# Antibody side chains on the L7/L12 surface, substitution by substitution

The patch this antibody covers is a mix of strand and loop. A lysine sits near its middle, with greasy and proline-bearing stretches on one side and a second lysine and an acidic loop on the other. The target is 50S ribosomal protein L7/L12 from Bacteria candidate phyla, and the chain used may be only one domain of it. Nothing here was measured: structures and outcomes alike are computed.

Target sequence: MGKIIEGHFDGQNMIGPDGKTYPVPANYASKSKLIEGDTLKLTIATDGSFIYKQIGPIERKKLIARIELDNGQYVAVVGDNHYKVLYASVTYFKAQPGDEVTIVLPMSGEANWAAIEAVIGA

Starting Fv, VH and VL: VH: QVQLVQSGAEVKKPGSSVKVSCKTSGGNFNLLMINWVRQAPGQGPEWMGRVLHMFGIINYAQKFQGRITITADKSTSTAYMELSSLTSEDTAIYYCAREDLLDDISGMLYWGQGTLVTVSS VL: QSVLTQPPSASGTPGQRVTISCSGSSSNIGRFSVNWYQHLPGTAPKLLMSSNDKRPSGVPARFSGSKSGTSASLAISGLRSEDEADYYCASYDSSLSAEVFGGGTKLTVL

Co-folded model of the target and the binder:
């Protein structure tokens, strides 16, 4: 049997209760539309493999954003706000700079990252 | 059996660099987090950074960002910490300490013997 | 100045109970778990308490830990002369992106 750790998604990885960073597969994060603050369960198998499950999604809001590429970092732009998006999300949804997308963010509080929900017009 | 063996004491001039090695035995090197902690005379311990070799994840304390480099070599089961632009304030005992990713106990359970680095002109 | 605040000293007689406090903030103890380290001069620190209240193998049950709000406490019951050491609390701090330690408490067994 492996080890089980619960933590919170930070936009790219999971932060454990001890403050350590655990890598979250970008494809999983993208397909699951994880956002900052979601609670994750990590199972570390005896062979060292990481198995994630989202166990506590936080309340979400949806916005329409435009995808842009800013110095090698994809961002979702809503007015004056820029939110980073995972590269894996851009490729999974087949988004390109200039596309409009639906994004999800935490309902309240600040966020640096957004999840792509869908490309508009697809 | 878990052991961490560090390189020997060093005397350095201001402005130079030091590289401390930490060879570990026991356990699976891929599943280890190797931390670096120093303790200056009359002060408490100060965490500098850590590496998780399997995923190439390296974290540095903000204070040392820009002059610390932590690396690992799986083939020799050795981690390294290099600190550049040394001043007299860097005089301290430098420790490596490890955590096993699969251990129930979180924290730096196993420590090296320490490496004294003295920075003087 | 240490990020985590501990009393610089504590004392007790053999058989007594001693507590050592550790005060932090919402960016460290208030959000993340606390570890305790025992440090004997001339040796490396020893992990004494993990994740607020878990004892590593080989640590006697007379050591216990707790956390409330932004503060933590280490308790030592049945004090022995071998417990004379420096004790440090530690926690991750999100604003510094670092593990942080207290300044230490020198425990004297009288």

Residues are numbered sequentially along each chain, not by an antibody scheme.

In the starting model, VH did most of the work. Glu99 in CDR-H3 formed a salt bridge with the target's Lys20, and Met33 (CDR-H1) and Arg50 (CDR-H2) lay against the same lysine. Phe55 and Ile57 in CDR-H2 covered the target's Pro23, with Phe55 also reaching Phe50. Leu102 sat on Ile44 and Thr46, and the backbones of Leu101 and Asp103 hydrogen-bonded to Lys3. VL covered the loop side, where Phe32 met Asp18 and Gly19, Ser33 made a backbone-to-backbone hydrogen bond with Pro17, and Tyr92 rested on Gly19.

Each step below is compared with the parent sequence, meaning the best design up to that point.

## VH Phe55Asp + Asp103Lys

Seemingly, the Phe55Asp + Asp103Lys variant's affinity for the target was higher than that of the parent sequence. Both substitutions were carried forward.

Phe55, in CDR-H2, had touched the target's Pro23 and Phe50. Asp55 kept Pro23 but lost Phe50, which the neighboring VH Met54 then contacted instead. VH Ile57 also added a contact with Thr21. In CDR-H3, Lys103 kept the backbone hydrogen bond to Lys3 that Asp103 had made. The new contacts from Met54 and Ile57 may have repaid the loss of the aromatic ring, but the two substitutions came together, so neither can be credited alone.

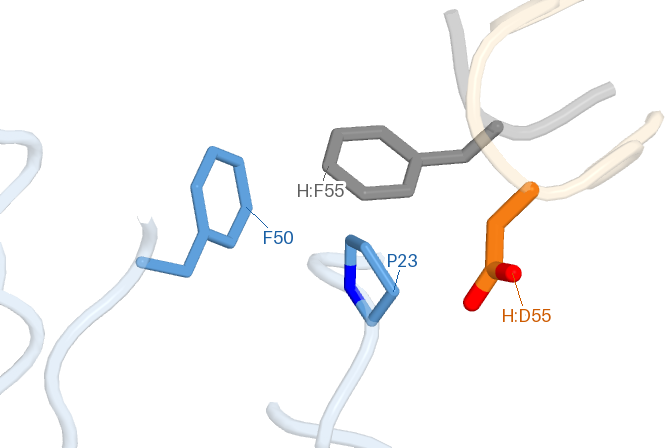
Close-up of VH Phe55Asp near the target's Pro23 and Phe50, with the old side chain in gray, the new one in orange and the target's residues in blue. Here and below, any dashes link polar atoms that lie close in one sampled model; some don't hold up in repeat predictions, and the text doesn't count them.

## VH Leu31Ile + Arg50Thr

Against the parent sequence, the Leu31Ile + Arg50Thr variant was predicted to lose on affinity, so neither substitution was kept.

Leu31, in CDR-H1, lay on the target's Gly48, and Ile31 covered both Gly48 and Phe50. The larger change was at position 50 in CDR-H2. Arg50 had lain along Lys20 despite their like charges, whereas Thr50 held no lasting contact with the target. VH Glu99 stopped packing against Lys20 as well, and VH Ser106 lost its hydrogen bond to Asp18. Threonine was probably too small to replace arginine here, and the gains elsewhere, including a hydrogen bond from VH Asn28 to the backbone of Asp47, did not make up for it.

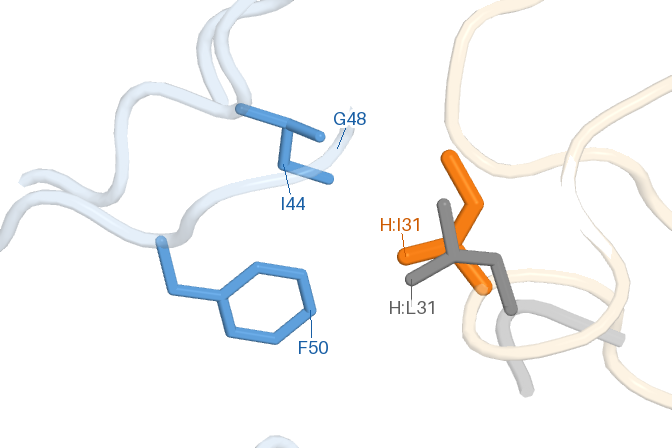
Close-up of VH Leu31Ile with the target's Ile44, Gly48 and Phe50.

## VH Met33Gln + Asp55Val

When Met33Gln + Asp55Val was introduced into the parent sequence, predicted binding to the target declined by a large margin. The parent sequence stayed as it was.

Met33, in CDR-H1, had rested on the target's Lys20. Gln33 made only light contact with Lys20 and Thr21. At position 55, valine held on to Pro23 just as aspartate had. VL Phe32 also lost its contact with Asp18. A polar glutamine may be a poor substitute for methionine's greasy side chain, though the pairing leaves the blame unassigned.

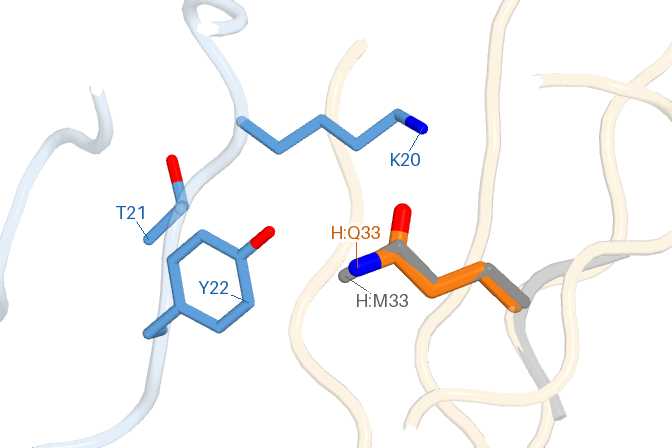
Close-up of VH Met33Gln with the target's Lys20, Thr21 and Tyr22.

## VH Asp55Phe + VL Arg31Gly

Predicted binding of this binder to the target, given VH Asp55Phe + VL Arg31Gly, dropped. Asp55 and Arg31 were both retained.

Phe55 regained the contact with the target's Phe50 and kept the one with Pro23. Around it, however, three CDR-H2 neighbors gave ground: Leu52 lost Pro23, Met54 lost Phe50 and Ile57 lost Thr21. The bulky ring may have claimed space that those side chains shared. In CDR-L1, both Arg31 and Gly31 only grazed Pro17, so the contacts give little reason to blame that substitution, but it was not tested alone.

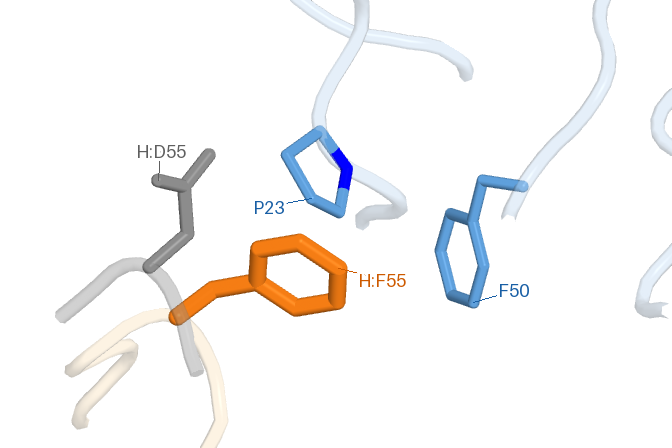
Close-up of VH Asp55Phe with the target's Pro23 and Phe50.

## VH Lys103Asp + Ile105Leu

On this prediction, Lys103Asp + Ile105Leu made binding weaker, and neither substitution was adopted.

Both positions are in CDR-H3. Asp103 made the same backbone hydrogen bond to the target's Lys3 as Lys103 had. Ile105 had only brushed Lys3, and Leu105 lost even that. VH Leu101 meanwhile gained a contact with Ile44. These contacts do not explain the result. An acid near Lys3 might look attractive on charge alone, yet it brought no predicted salt bridge.

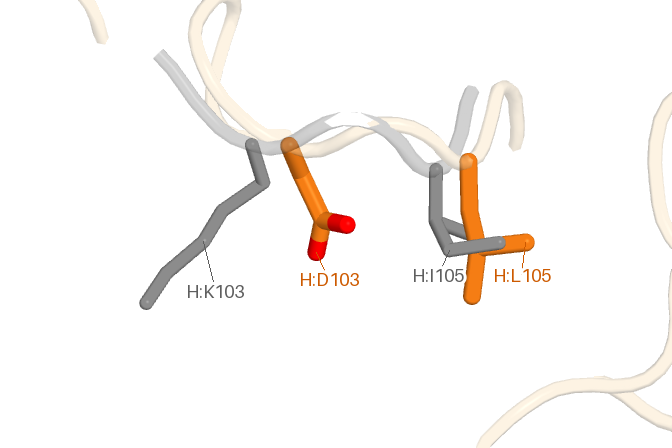
Close-up of VH Lys103Asp and Ile105Leu, where no target residue is close enough to be drawn.

## VH Ser106Asp

The Ser106Asp variant will presumably show binding about on par with the parent sequence. With no clear gain, Ser106 stayed.

Ser106, in CDR-H3, hydrogen-bonded to the target's Asp18. Asp106 formed a salt bridge with Lys3 instead, but it also brought a second negative charge close to Asp18. That attraction and repulsion may roughly have cancelled. New contacts from VH Leu31 and Leu101 to Ile44 did not shift the balance noticeably.

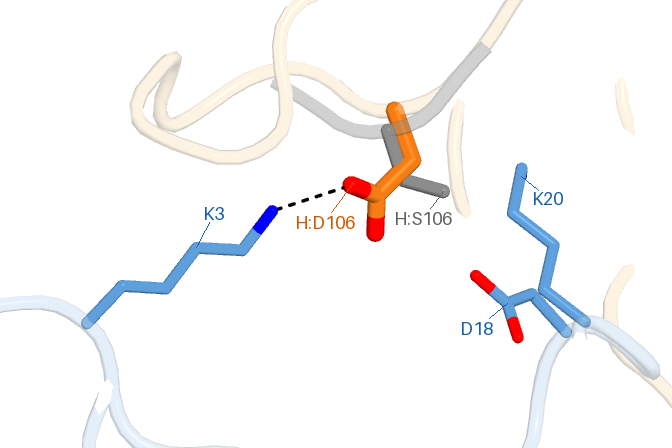
Close-up of VH Ser106Asp with the target's Lys3, Asp18 and Lys20.

## VH Arg50Leu

Seemingly, the Arg50Leu variant's affinity for the target was lower than that of the parent sequence. Arg50 remained in place.

This step tested position 50 by itself. Leu50 removed the like charge facing the target's Lys20, but it kept no lasting contact of its own. VH Glu99 again stopped packing on Lys20, and VL Phe32 again lost Asp18, as both had with threonine at this position. Losing arginine's packing probably cost more than removing the charge clash gained.

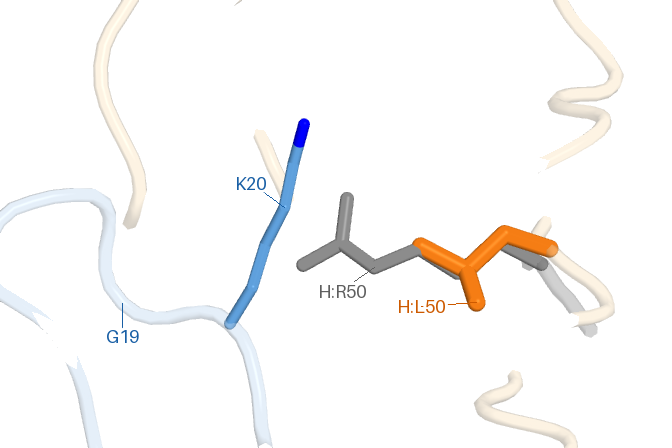
Close-up of VH Arg50Leu with the target's Gly19 and Lys20.

## VH Glu99Pro

Against the parent sequence, the Glu99Pro variant was predicted to lose on affinity. The glutamate was kept.

Glu99, in CDR-H3, both packed against the target's Lys20 and formed a salt bridge with it. Pro99 has no charge to offer and only skimmed the lysine. The rest of the loop changed too: Lys103 lost its backbone hydrogen bond to Lys3, and Ser106 lost its hydrogen bond to Asp18. VH Leu31 and Leu101 gained Ile44, and VH Asp104 gained Lys3. The missing salt bridge is the likeliest reason for the decline.

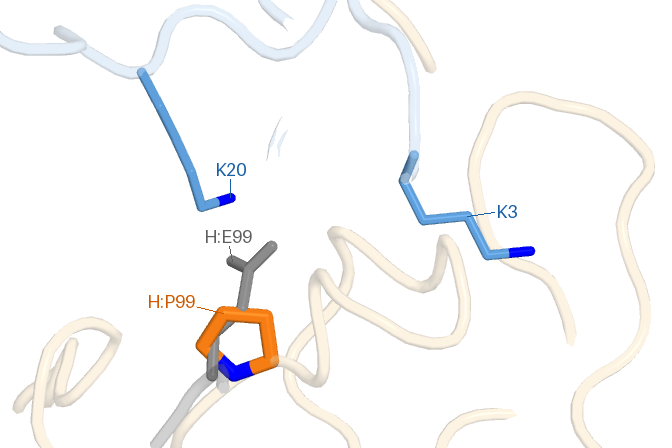
Close-up of VH Glu99Pro with the target's Lys3 and Lys20.

## VH Leu102Phe + VL Tyr92Leu

When VH Leu102Phe + VL Tyr92Leu was introduced into the parent sequence, predicted binding to the target declined steeply. Both original residues were kept.

Leu102, in CDR-H3, lay lightly against the target's Ile44, Ala45, Thr46 and Gly48, while Tyr92, in CDR-L3, sat on Gly19. The model could not place the variant dependably, so there are no new contacts to compare. Phenylalanine may have been too large for the space leucine filled, but the loss of tyrosine could equally be responsible.

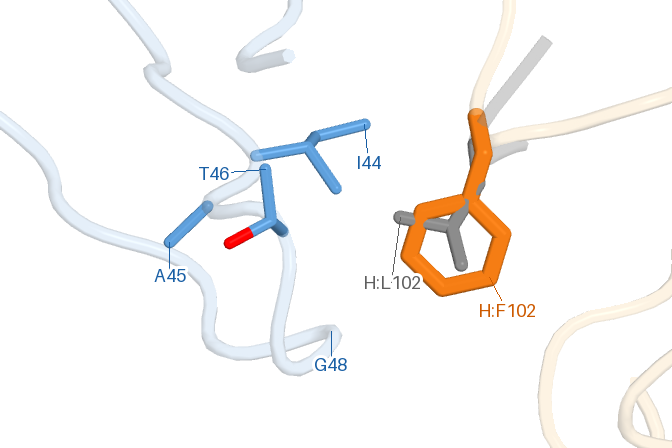
Close-up of VH Leu102Phe, laid onto the earlier design's pose, with the target's Ile44, Ala45, Thr46 and Gly48.

## VH Arg50Asp + Ile57Leu

Predicted binding of this binder to the target, given Arg50Asp + Ile57Leu, dropped a long way. Neither substitution was carried forward.

On paper, position 50 improved: Asp50 formed a salt bridge with the target's Lys20, where arginine had presented a like charge. Leu57 kept Thr21 and Pro23 and added Tyr22, and VH Asn35 gained a hydrogen bond to Lys20. Against that, VH Glu99 no longer packed on Lys20, VH Ser106 lost Asp18, and so did VL Phe32. A shorter acid may not replace the packing that arginine supplied, even with its charge matched. The size of the drop remains only partly explained.

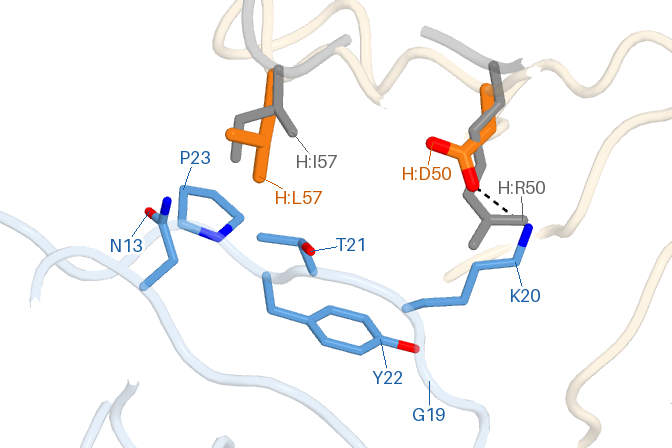
Close-up of VH Arg50Asp and Ile57Leu with the target's Asn13, Gly19, Lys20, Thr21, Tyr22 and Pro23.

## VH Leu52Trp + VL Tyr92Leu

On this prediction, VH Leu52Trp + VL Tyr92Leu made binding much weaker, and the parent sequence was unchanged.

Leu52, in CDR-H2, lay on the target's Pro23, and VL Tyr92 on Gly19. Once more the variant had no dependable modelled position. Tryptophan is far bulkier than leucine and may not have fitted beside Pro23, but the change at Tyr92 prevents a clean reading.

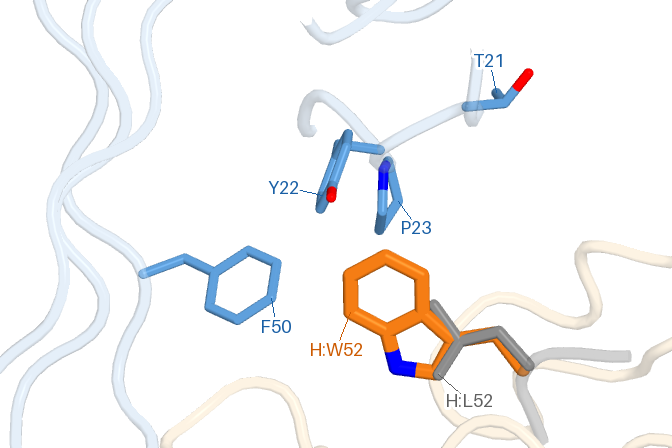
Close-up of VH Leu52Trp with the target's Thr21, Tyr22, Pro23 and Phe50.

## VH Leu32Tyr

The Leu32Tyr variant will presumably show binding about on par with the parent sequence, which kept its leucine.

Position 32 is in CDR-H1, but neither Leu32 nor Tyr32 held a lasting contact with the target. A side chain that does not meet the target would be expected to have little direct influence, even when an aromatic hydroxyl replaces a plain greasy group.

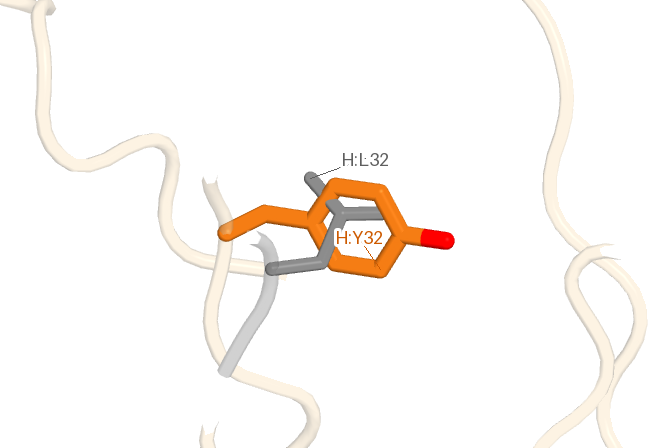
Close-up of VH Leu32Tyr, where no target residue is close enough to be drawn.

## VH Ser106Asn

Seemingly, the Ser106Asn variant's affinity for the target was about the same as that of the parent sequence. Ser106 was retained.

Ser106 hydrogen-bonded to the target's Asp18, and Asn106 hydrogen-bonded to Lys3 instead. One polar contact replaced another, which plausibly left the total little changed, much as with aspartate at this position.

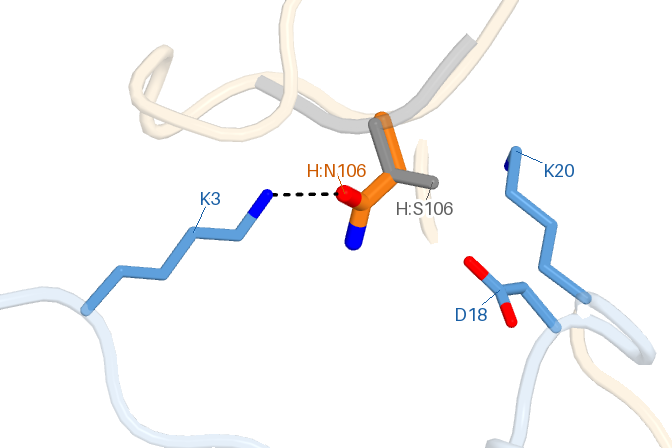
Close-up of VH Ser106Asn with the target's Lys3, Asp18 and Lys20.

## VH Ile57Asp + Ser106Ile

Against the parent sequence, the Ile57Asp + Ser106Ile variant was predicted to lose on affinity by a wide margin. Both substitutions were dropped.

Ile57 had covered the target's Thr21 and Pro23, and Ser106 had bonded to Asp18. No reliable placement emerged for the variant. The swap put a charge where a greasy side chain had met proline, and a greasy side chain where a polar one had met an acid. Either mismatch could have hurt, and this step cannot separate them.

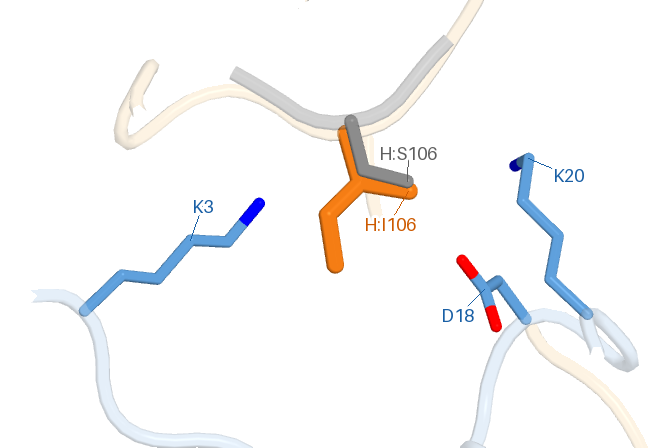
Close-up of VH Ser106Ile with the target's Lys3, Asp18 and Lys20.

## VH Leu102Ser + VL Glu99Trp

When VH Leu102Ser + VL Glu99Trp was introduced into the parent sequence, predicted binding to the target declined severely. Neither substitution was kept.

Serine is too small and polar to fill leucine's place beside the target's Ile44, Ala45, Thr46 and Gly48. VL Glu99, in CDR-L3 and distinct from VH Glu99, had made only slight contact with Asp18 and Lys20. The variant could not be positioned with any certainty, so the share of each substitution is unknown.

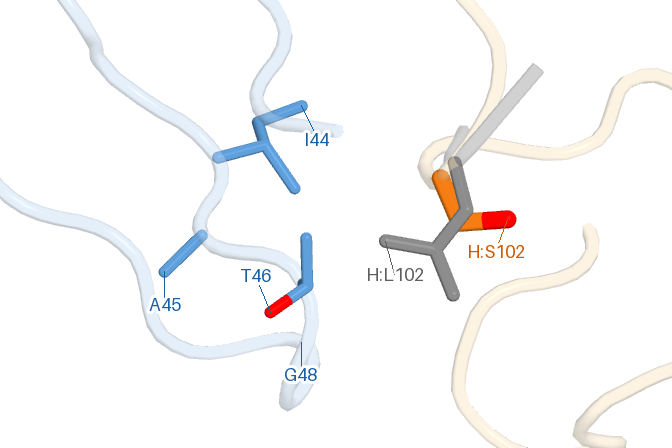
Close-up of VH Leu102Ser, laid onto the earlier design's pose, with the target's Ile44, Ala45, Thr46 and Gly48.

## VL Ser33Trp

Predicted binding of this binder to the target, given VL Ser33Trp, rose. The substitution joined Asp55 and Lys103 in the parent sequence.

Ser33, in CDR-L1, met the target only through its backbone hydrogen bond with the backbone of Pro17. Trp33 kept that bond and laid its side chain on Pro17 and Asp18. VH Ser106 and VL Phe32 both lost contacts with Asp18, yet the prediction still favored the change. A broad aromatic ring against proline is a likely reason.

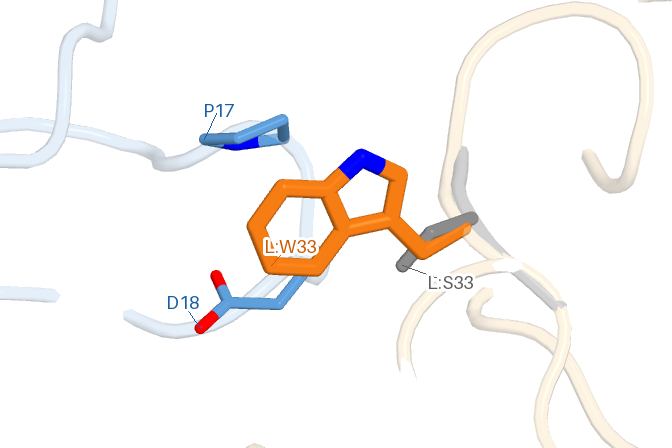
Close-up of VL Ser33Trp with the target's Pro17 and Asp18.

## VH Ser106Asn + VL Tyr92Leu

On this prediction, VH Ser106Asn + VL Tyr92Leu made binding weaker, and the parent sequence kept both original residues.

In the Trp33 design, Ser106 hydrogen-bonded to the target's Lys20, and Asn106 did the same. Leu92 still covered Gly19, and VL Phe32 even gained Ile15 and Asp18. The listed contacts therefore do not explain the decline. Ser106Asn had been nearly neutral before Trp33 was present, which points toward the loss of tyrosine's aromatic ring without proving it.

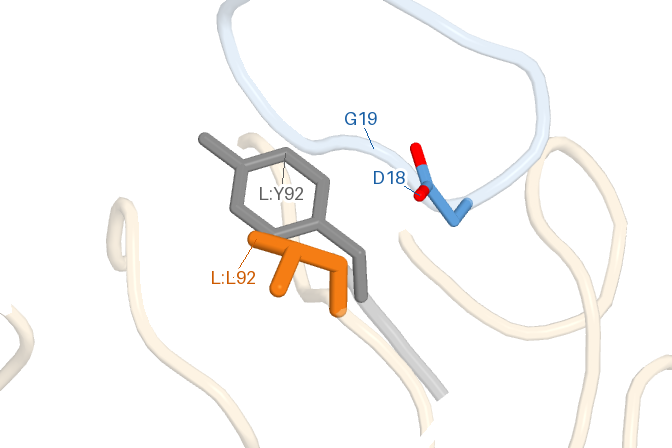
Close-up of VL Tyr92Leu with the target's Asp18 and Gly19.

## The final design

The best design carried three substitutions: Phe55Asp and Asp103Lys in VH, and Ser33Trp in VL. Its predicted affinity was far better than that of the starting Fv, with moderate confidence in the modelled interface.

Final Fv, VH and VL: VH: QVQLVQSGAEVKKPGSSVKVSCKTSGGNFNLLMINWVRQAPGQGPEWMGRVLHMDGIINYAQKFQGRITITADKSTSTAYMELSSLTSEDTAIYYCAREDLLKDISGMLYWGQGTLVTVSS VL: QSVLTQPPSASGTPGQRVTISCSGSSSNIGRFWVNWYQHLPGTAPKLLMSSNDKRPSGVPARFSGSKSGTSASLAISGLRSEDEADYYCASYDSSLSAEVFGGGTKLTVL

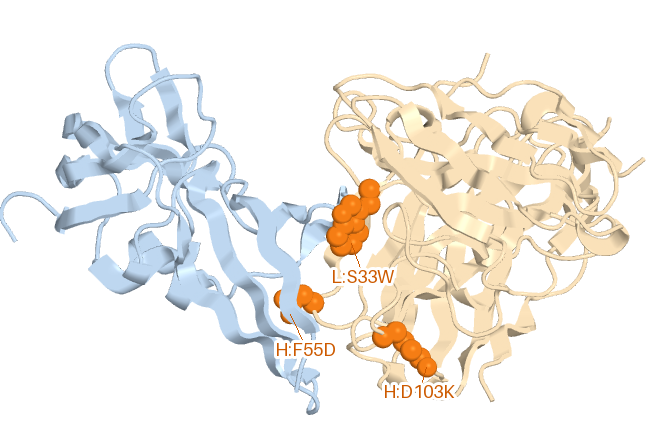
The whole final complex, with the target in pale blue, the binder in pale orange and the side chains that differ from the start shown as orange spheres.

## What this target wants from a binder

The predictions favor a binder built around the target's Lys20. VH position 99 wants an acid, since glutamate's salt bridge was lost with proline. VH position 50 favors arginine: threonine, leucine and aspartate all came out worse, though only leucine was tested alone. Matching charge at Lys20 was not enough there.

Around Pro23, Phe50 and Ile44, the predictions favor fitted, greasy side chains of moderate size: Leu52, Met54 and Ile57 in CDR-H2, Met33 in CDR-H1 and Leu102 in CDR-H3. Substitutions at 33, 52, 57 and 102 all sat in losing variants, but always with a partner, so these preferences are tentative. Asp55 and Lys103 are favored with similar doubt, as they arrived together and each reversal also had a partner.

On the VL side, the Pro17 loop favors a large aromatic at position 33, the clearest gain from a single substitution. Tyr92 is best left alone, because leucine there featured in three losing pairs. VH position 106 tolerated serine, asparagine or aspartate with little change, while VH position 32 looks free for other purposes. The main things to avoid are giving up the packing on Lys20, putting a charge against Pro23, and forcing bulk into places where leucine already fits.